Target sequence, carboxymuconolactone decarboxylase from Desulfovibrionaceae (possibly one domain of it): MFLLDTQTRETAQGTVAEIFNAIPAQIDIPVPLQLMSASPGLMERQMQTIGYFRGHDRLSPALLASIRYVVSERIGYAPCSIFNAALLRAQGMSEAEIASLSCKPSETPLDETEAALLAFVTKSMEAPESVTRADIDALIEMGWRQSDILDAATQASNMMAAAHLNRVFVRP
Starting binder sequence, a nanobody of 116 residues: QVQLVESGGGLVQPGGRLRLSCAASGFTFSDYAMQWYRQSPGTERELVAAIRSGDGRTDYGDSVKGRFTISRDNAKTTVYLEMNSLKPEDTATYYCSAVKGETLYWGRGTQVTVSS

Predicted starting complex, target first:
């Protein structure tokens, strides 16, 4: 139950309807997306950000799904964990490899540079004030751009923000 | 219009067997990995079996390894789950899913009940 008036597939109009119609009819509208329908202007901008990550030419789909999976496990958001694990399985990760993402990312099919970035994102969530310039320089030496590092951390931060808003506006 | 329609569920005795089917339409089936999940009341969905597009590699949840077999028929756009040596713990709603990139479709589910 939403504490705000949200739109549904049946009630949506304008830009919200266009966004919902892009999601196949048999897929439930994700709760965070339905919450955004209370603010159509913000929803539109957030969909552009989602599109940026879907088209990302440096952060692979496997890495992005791994980041989302690790964050969702940390915050206890099972629907997101299930979703991202399904994506990782489709890309060839075993159950054991998926289970290793949060604590042993170097023991996954992610390459060494991707595993390092995932480990940095995990550190940034657990102990943000402990991040140092040396952490950043190590990633740059591996070939990551500053923008890649920020984008990866932004994926994690956006999920944490969405989970927080879910706790504010969504009730059982 | 995308559809995933599961069938073949029902009531079976322990040690019995069932074959689930999931008929797919509305997308290029051969491009999608197909997965089976199950969920009992009060639990989260868990993976049962997965089969990749392309090379057809399979993976299984630990509790069903050696008892269940996933397969796909791209010509019939159907994924199957052969369930043998069924246990009461296998009682759940079984869901078919199709995955490509960041697109994930779910079926409506079919009930499997193994009564002791």
């Amino acid at each position: 139950m939403f504490l705000l008036d949200t739109q549904t597939r049946e009630t949506a109009q304008g830009t919200v309807a266009e966004i919902f119609n892009a999601i196949p009819a048999q897929i439930d509208i994700p709760v965070p997306l339905q919450l955004m329908s209370a603010s159509p202007g913000l929803m539109e901008r957030q969909m552009q950000t989602i599109g940026y990550f879907r088209g990302h030419d440096r952060l692979s789909p496997a890495l992005l799904a791994s980041i989302r999976y690790v964050v969702s496990e940390r915050i206890g958001y099972a629907p997101c964990s299930i979703f991202n694990a399904a994506l990782l399985r489709a890309q060839g990760m075993s159950e054991a490899e998926i289970a290793s993402l949060s604590c042993k990312p170097s023991e996954t099919p992610l390459d060494e540079t991707e595993a390092a970035l995932l480990a940095f994102v995990t550190k940034s969530m657990e102990a943000p004030e402990s991040v140092t310039r040396a952490d950043i320089d190590a990633l740059i030496e591996m070939g990551w751009r500053q923008s890649d590092i920020l984008d990866a951390a932004t994926q994690a931060s956006n999920m944490m923000a969405a989970a927080h808003l879910n706790r504010v506006f969504v009730r059982p | 219009q995308v559809q995933l329609v599961e069938s073949g569920g029902g009531l079976v005795q322990p040690g019995g067997r069932l074959r689930l089917s999931c008929a797919a339409s509305g997308f290029t089936f051969s491009d999608y990995a197909m997965q089976w999940y199950r969920q009992s009341p009060g639990t989260e969905r868990e993976l049962v079996a997965a089969i990749r597009s392309g090379d057809g590699r399979t993976d299984y949840g630990d509790s069903v390894k050696g008892r269940f077999t996933i397969s796909r028929d791209n010509a019939k756009t159907t994924v199957y789950l052969e369930m043998n040596s069924l246990k009461p713990e296998d009682t759940a709603t079984y869901y078919c899913s199709a995955v490509k990139g960041e697109t994930l479709y779910w079926g409506r589910g079919t009930q499997v009940t193994v009564s002791s």

Residues in both chains were numbered sequentially along the sequences shown, so the nanobody positions do not follow an antibody numbering scheme. No binding experiment was done: the structures were computed, and so was every effect on binding.

The site on the target was mostly helical and largely nonpolar, with Ile82, Phe83, Ala86, Leu87 and Ala90 at its center. Target Arg54 and Arg68 added positive charge on one side, target Arg89 and Glu95 lay on another, and the loop residues Pro24 and Ile27 formed a further edge. In the starting nanobody, CDR3 supplied Val99, Leu104 and Tyr105 to the nonpolar surface, while Glu102 formed salt bridges with target Arg54 and Arg68. Framework residue Leu47 packed against target Arg89 and Glu95, and Gln35 in CDR1 hydrogen-bonded to the backbone of target Ala86. This nanobody was the first working design.

The first candidate tried E102I + L104I, both in CDR3, and binding to the target was predicted to drop. Glu102 had bridged target Arg54 and Arg68, and Leu104 had packed on target Phe83 and Ala86. The model gave no placement of the new side chains reliable enough to read contacts from. Losing the negative charge opposite the arginines probably contributed, but the pair could not be separated. The working design was unchanged.

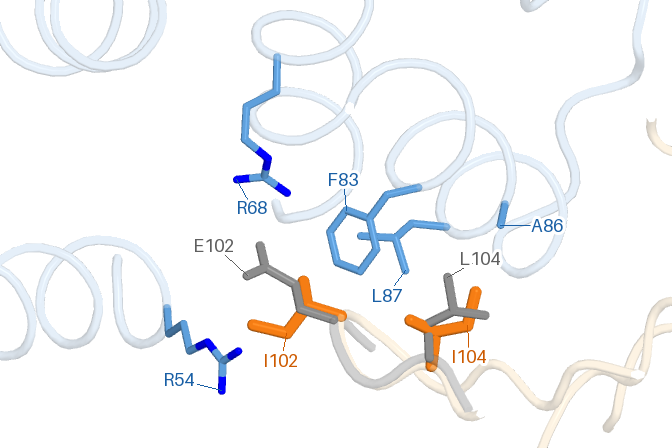
E102I + L104I laid onto the working design's pose, with the old side chains in gray, the new ones in orange and target residues Arg54, Arg68, Phe83, Ala86 and Leu87 in blue. Dashes in these pictures mark polar contacts in a single prediction; the discussion ignores those that don't recur across predictions.

Relative to the working design, L47I, in the framework, was predicted to strengthen the association with the target by a large margin. Leu47 had packed on target Arg89 and Glu95; Ile47 kept only the contact with Arg89. The contacts therefore did not explain the gain, though the change in side-chain shape, with hydrophobicity retained, may have suited the space better. L47I was carried forward.

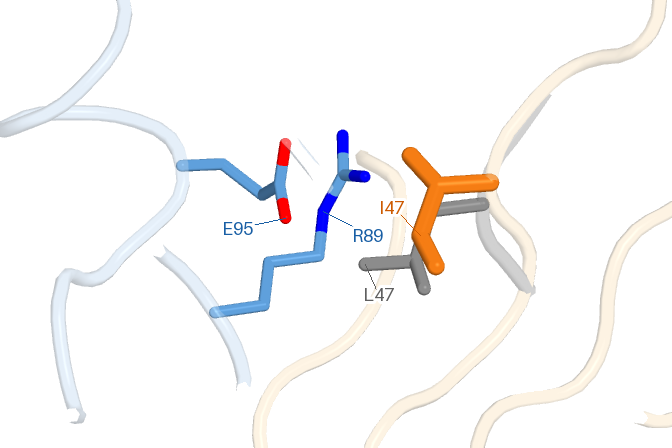
L47I beside target residues Arg89 and Glu95.

With G101D included, in CDR3, the binder was expected to outbind the working design. Position 101 only grazed target Leu87, before and after. The new contacts lay elsewhere: binder Val2 and Tyr105 both reached target Gln26, and Ile47 packed on target Glu95. How Asp101 led to them was not clear from the contacts; a polar side chain may simply have suited a position with so little target surface against it. G101D was carried forward.

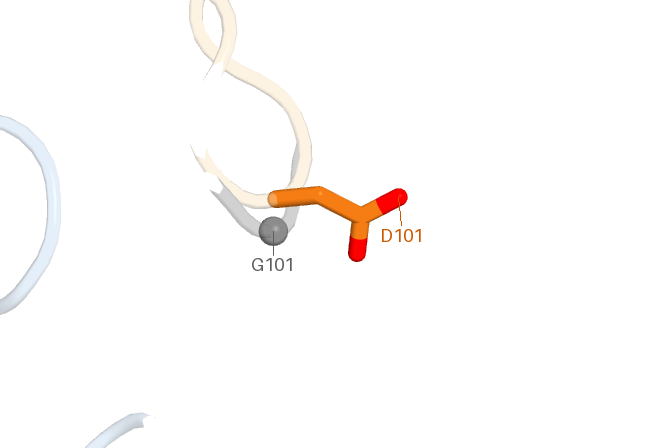
G101D, with no target residue close enough to be drawn.

The next candidate tried R52V + T103L, and binding to the target was predicted to rise. In CDR2, Arg52 had packed on target Gly92, whereas Val52 made only slight contact with target Arg89, Ala90 and Gly92. In CDR3, Thr103 had hardly met target Ile27, whereas Leu103 packed on target Pro24, a nonpolar pairing that may have helped. Binder Arg57 also gained a hydrogen bond to the backbone of Gly92. The two substitutions arrived together, so the gain belonged to the pair, and both were carried forward.

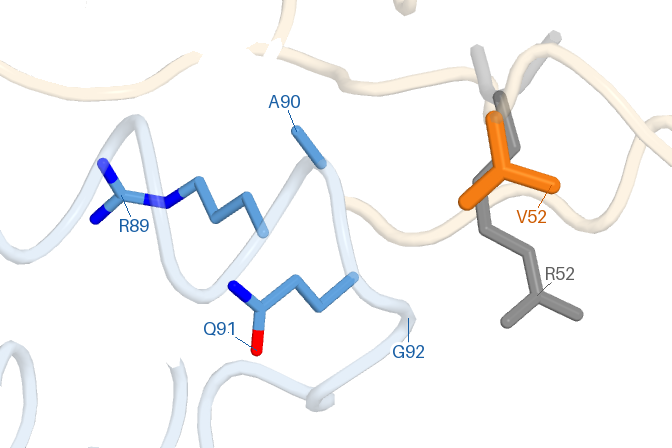
R52V beside target residues Arg89, Ala90, Gln91 and Gly92.

Relative to the working design, L103G + L104M, neighbors in CDR3, was predicted to weaken the association with the target severely. Gly103 held no steady contact with the target, so the packing on target Pro24 was gone. Met104 still packed on target Phe83 and Ala86, as Leu104 had. The missing side chain at 103 was the visible loss, though a cost from Met104 could not be excluded. Neither substitution was kept.

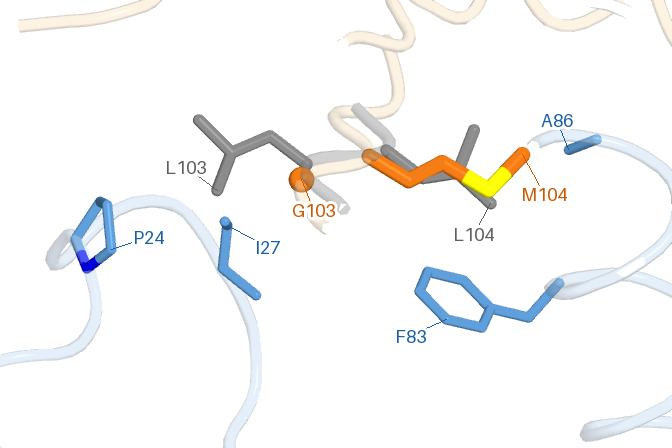
L103G + L104M beside target residues Pro24, Ile27, Phe83 and Ala86.

With D101L included, the binder was expected to underperform the working design. This returned to the CDR3 position where aspartate had replaced glycine. Leu101, like Asp101, only brushed target Leu87, so the contacts did not account for the drop. One inference is that a hydrophobic side chain gained nothing where it had so little target surface to cover. Asp101 stayed.

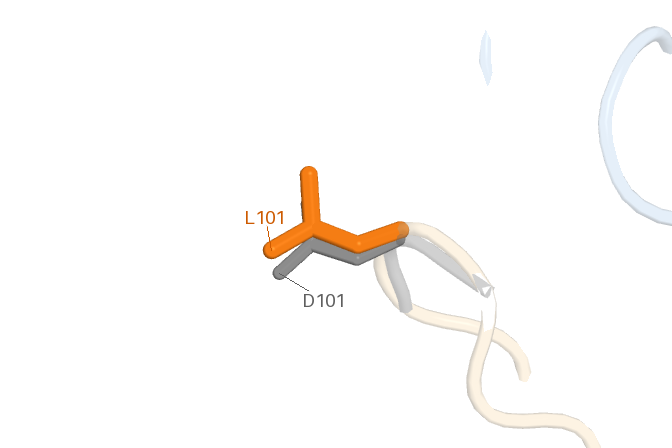
D101L, with no target residue close enough to be drawn.

The next candidate tried A50R, in CDR2, and binding to the target was predicted to drop sharply. Ala50 had packed on target Arg89. Arg50 packed on target Arg89 and Gly92 and added hydrogen bonds to the backbone of target Arg89, Gly92 and Met93, yet these did not rescue it. Tyr105 of the binder lost its contact with target Gln26. The likely problem was size: a long side chain had to fit where a very small one had been. Ala50 stayed.

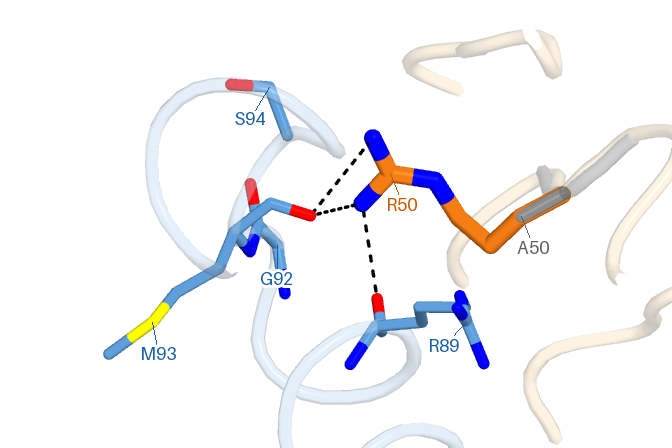
A50R beside target residues Arg89, Gly92, Met93 and Ser94.

Relative to the working design, V52I + E102R was predicted to weaken the association with the target severely. Val52 had made only slight contact with target Arg89, Ala90 and Gly92, while Glu102 had bridged target Arg54 and Arg68. The model could not place either new side chain dependably. E102R put a positive charge where the target was already positive, so repulsion was a reasonable suspicion, although V52I was present too. Both were dropped.

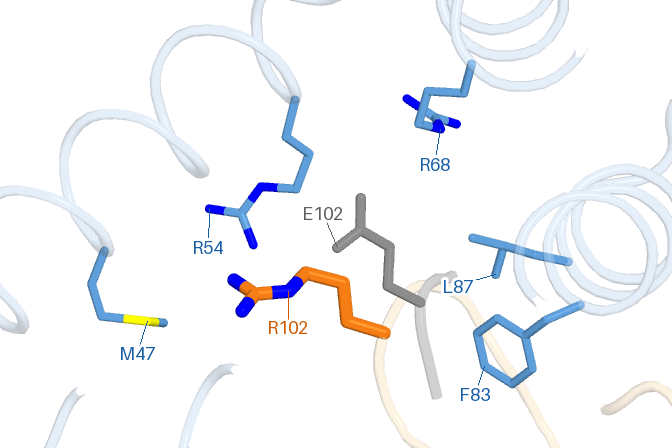
E102R beside target residues Met47, Arg54, Arg68, Phe83 and Leu87.

With Y105V included, in CDR3, the binder was expected to underperform the working design. Tyr105 had packed on target Pro24, Gln26 and Ile27; Val105 kept only Ile27. Binder Glu102 gained packing on target Leu87 and Leu103 gained packing on Ile27, but these did not make up the difference. The smaller side chain probably covered too little of the loop. Tyr105 stayed.

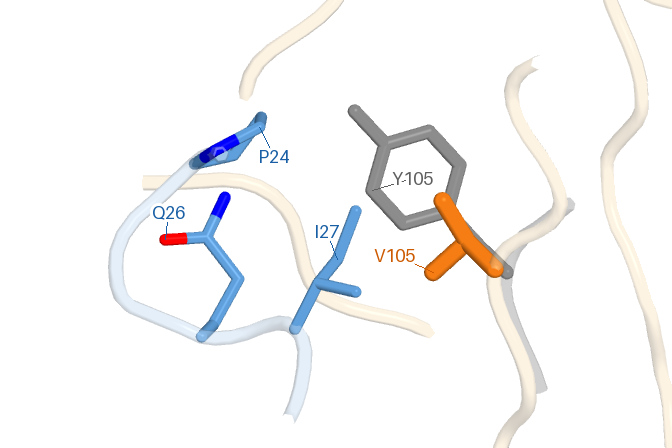
Y105V beside target residues Pro24, Gln26 and Ile27.

The next candidate tried E102M + L104F, and binding to the target was predicted to drop sharply. Met102 packed on target Arg54 and Phe83 but could not replace the salt bridges of Glu102 with Arg54 and Arg68. Phe104 met the same target residues as Leu104, Phe83 and Ala86. Contacts also disappeared elsewhere, between binder Glu44 and target Ala78, Tyr105 and Gln26, and Trp106 and Ile82. Lost charge pairing was a plausible cause, but the pair left the blame shared. The working design stood.

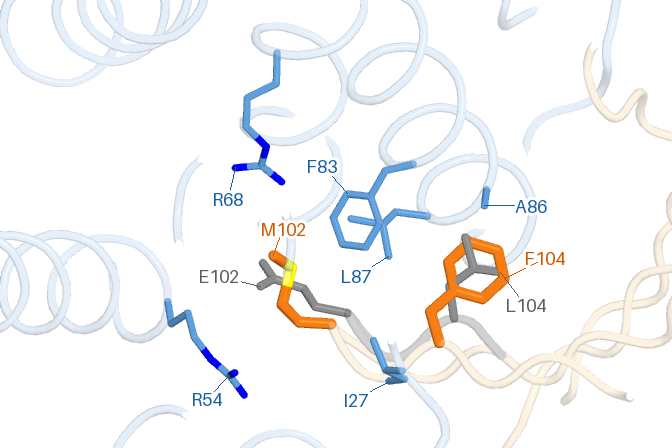
E102M + L104F beside target residues Ile27, Arg54, Arg68, Phe83, Ala86 and Leu87.

Relative to the working design, L103F + Y105D was predicted to weaken the association with the target severely. Phe103 extended the contact of Leu103 with target Pro24 to include Ile23 and Ile27. Asp105, however, kept only Ile27 from the three loop residues Tyr105 had covered, and it sat close to target Asp28. Two like charges near each other probably hurt, though the share due to L103F was unknown. Both were dropped.

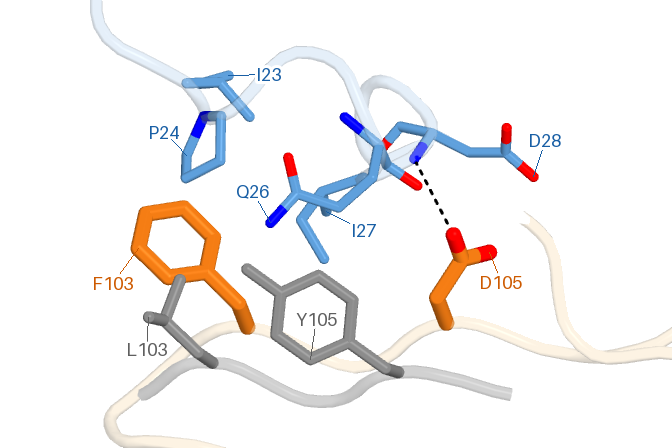
L103F + Y105D beside target residues Ile23, Pro24, Gln26, Ile27 and Asp28.

With V52M + V99M included, the binder was expected to underperform the working design by a wide margin. Met52 packed on target Arg89, and Met99 kept the contacts of Val99 with target Ala86, Leu87 and Ala90 while adding Phe83. Meanwhile, binder Gln35 gave up its packing on Ala86 and Arg89 and its hydrogen bond to the backbone of Ala86, gaining one to Arg89 instead. Binder Asp59 also came to pack on target Glu95. The larger side chains may have disturbed their surroundings, but neither could be singled out. Both valines stayed.

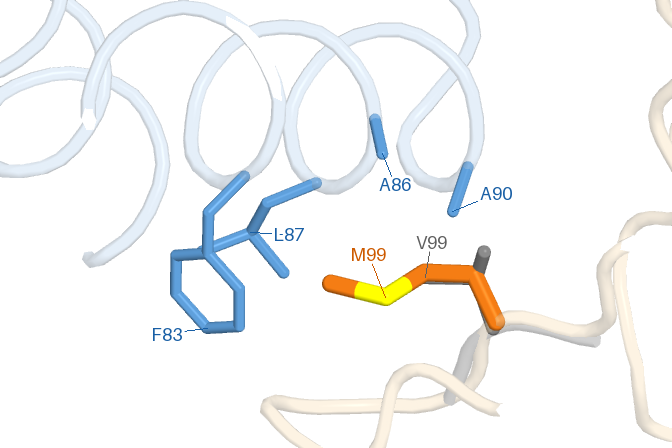
V99M beside target residues Phe83, Ala86, Leu87 and Ala90.

The next candidate tried I47W + A50Q, and binding to the target was predicted to drop sharply. Trp47 packed on target Arg89 and Glu95, just as Ile47 had. Gln50 kept the packing of Ala50 on Arg89 and added hydrogen bonds to the backbone of target Arg89 and Ala90. Lost in exchange were binder Gln35 packing on Arg89, Arg57 hydrogen-bonding to the backbone of Gly92, and Asp59 packing on Ser94. Added bulk was the likely trouble, from one position or both. Ile47 and Ala50 stayed.

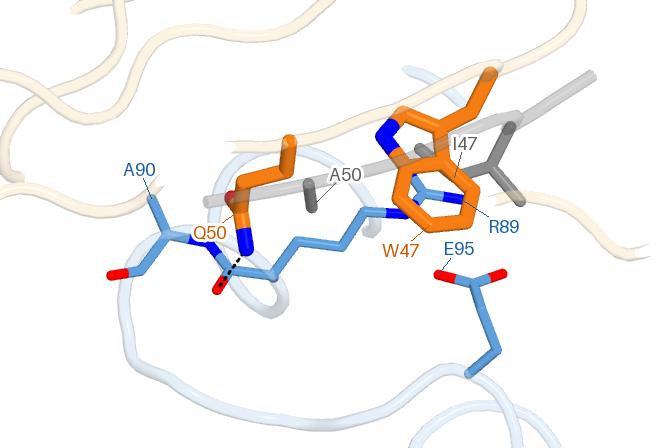
I47W + A50Q beside target residues Arg89, Ala90 and Glu95.

Relative to the working design, L104H + Y105F was predicted to weaken the association with the target severely. Leu104 had packed on target Phe83 and Ala86, and Tyr105 on target Pro24, Gln26 and Ile27. No trustworthy placement emerged for either replacement. A more polar histidine suited the nonpolar patch around Phe83 poorly, which may have been part of the reason; the effect of Y105F was not isolated. Both were dropped.

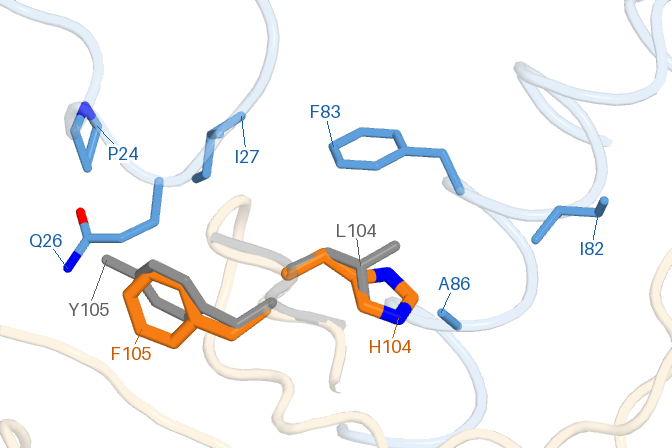
L104H + Y105F laid onto the working design's pose, beside target residues Pro24, Gln26, Ile27, Ile82, Phe83 and Ala86.

With V99L included, in CDR3, the binder was expected to underperform the working design. Leu99 packed on the same target residues as Val99: Ala86, Leu87 and Ala90. Binder Glu102 gained packing on Leu87, but Leu104 lost Ala86 and Trp106 lost Ile82. The slightly larger side chain may have pushed its neighbors out of place. Val99 stayed.

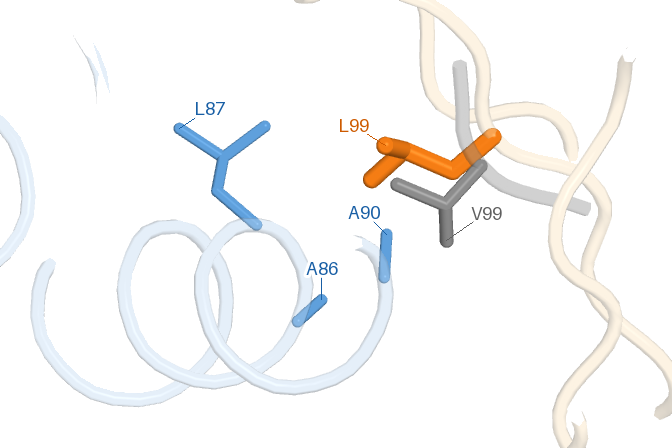
V99L beside target residues Ala86, Leu87 and Ala90.

The next candidate tried L104F on its own, and binding to the target was predicted to drop sharply. Phe104 again packed on target Phe83 and Ala86, as Leu104 did, but binder Val99 lost Ala86 and Trp106 lost Ile82. The bulkier ring probably fitted at its neighbors' expense. This showed that L104F was costly by itself, without settling what E102M had contributed in the earlier pair. Leu104 stayed.

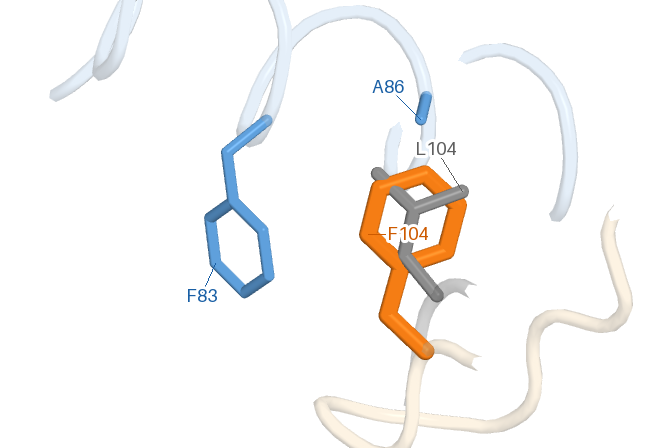
L104F beside target residues Phe83 and Ala86.

Relative to the working design, V99F was predicted to weaken the association with the target severely. Val99 had packed on target Ala86, Leu87 and Ala90, and the model offered no dependable position for Phe99. An aromatic side chain was probably too large for the space valine had filled. Val99 stayed.

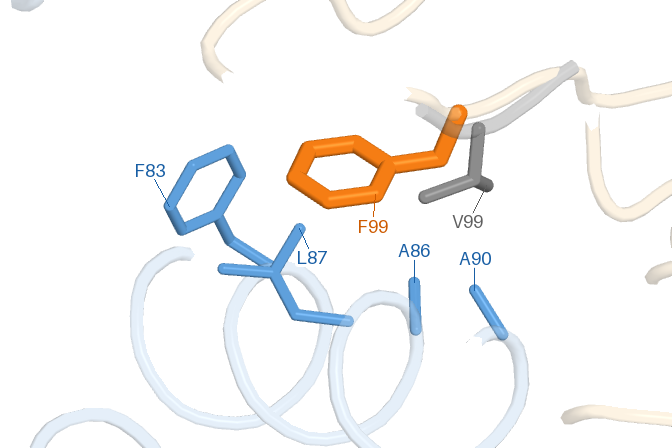
V99F laid onto the working design's pose, beside target residues Phe83, Ala86, Leu87 and Ala90.

With D101N included, the binder was expected to track the working design closely. Asn101 grazed target Leu87 just as Asp101 did. Asparagine is polar but uncharged, which suggested that the negative charge itself mattered little here. With no gain to justify a change, Asp101 stayed.

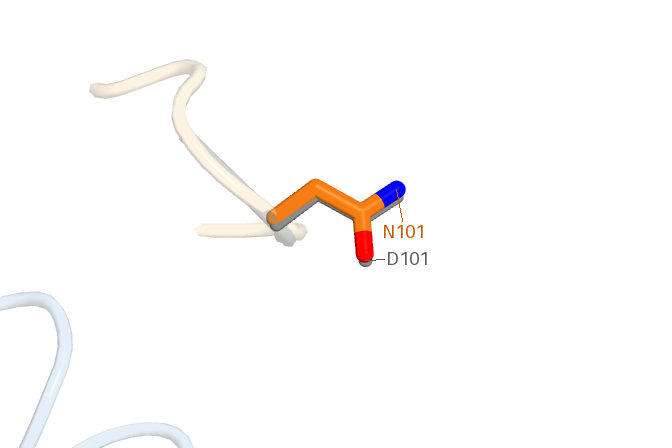
D101N, with no target residue close enough to be drawn.

The best design overall was therefore the starting nanobody carrying L47I, G101D, R52V and T103L, predicted to bind far better than the start.

Final binder sequence: QVQLVESGGGLVQPGGRLRLSCAASGFTFSDYAMQWYRQSPGTEREIVAAIVSGDGRTDYGDSVKGRFTISRDNAKTTVYLEMNSLKPEDTATYYCSAVKDELLYWGRGTQVTVSS

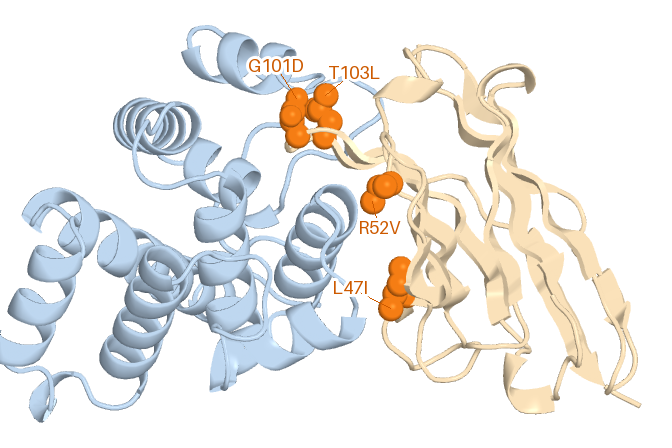
The whole final complex, with the target in pale blue, the binder in pale orange and the side chains that differ from the start as orange spheres.

The predictions favored a binder that met this target's helical surface with compact hydrophobic side chains. At 99, valine against target Ala86, Leu87 and Ala90 outdid leucine and, by more, phenylalanine. At 104, leucine against target Phe83 and Ala86 was far better than phenylalanine; isoleucine, methionine and histidine also fared poorly, but only in pairs. At 47, isoleucine was far better than leucine, and tryptophan failed only alongside A50Q. Alanine at 50 was best left small: arginine was severely worse despite its added hydrogen bonds, which warned against counting contacts as gains.

Opposite target Arg54 and Arg68, the predictions favored keeping the acid at 102. Isoleucine, methionine and arginine all accompanied losses, though always with a second substitution. Along the target's loop, tyrosine at 105 was favored over valine, while aspartate and phenylalanine were tested only in pairs. Leucine at 103 looked useful against target Pro24, but it arrived with R52V, so neither had proven its worth alone. At 101, aspartate and asparagine were equivalent, and aspartate was preferred to glycine and leucine.

One question stayed open: binder Asp59 hydrogen-bonded to the backbone of target Glu95 while holding a like charge near it, and no substitution there was tried.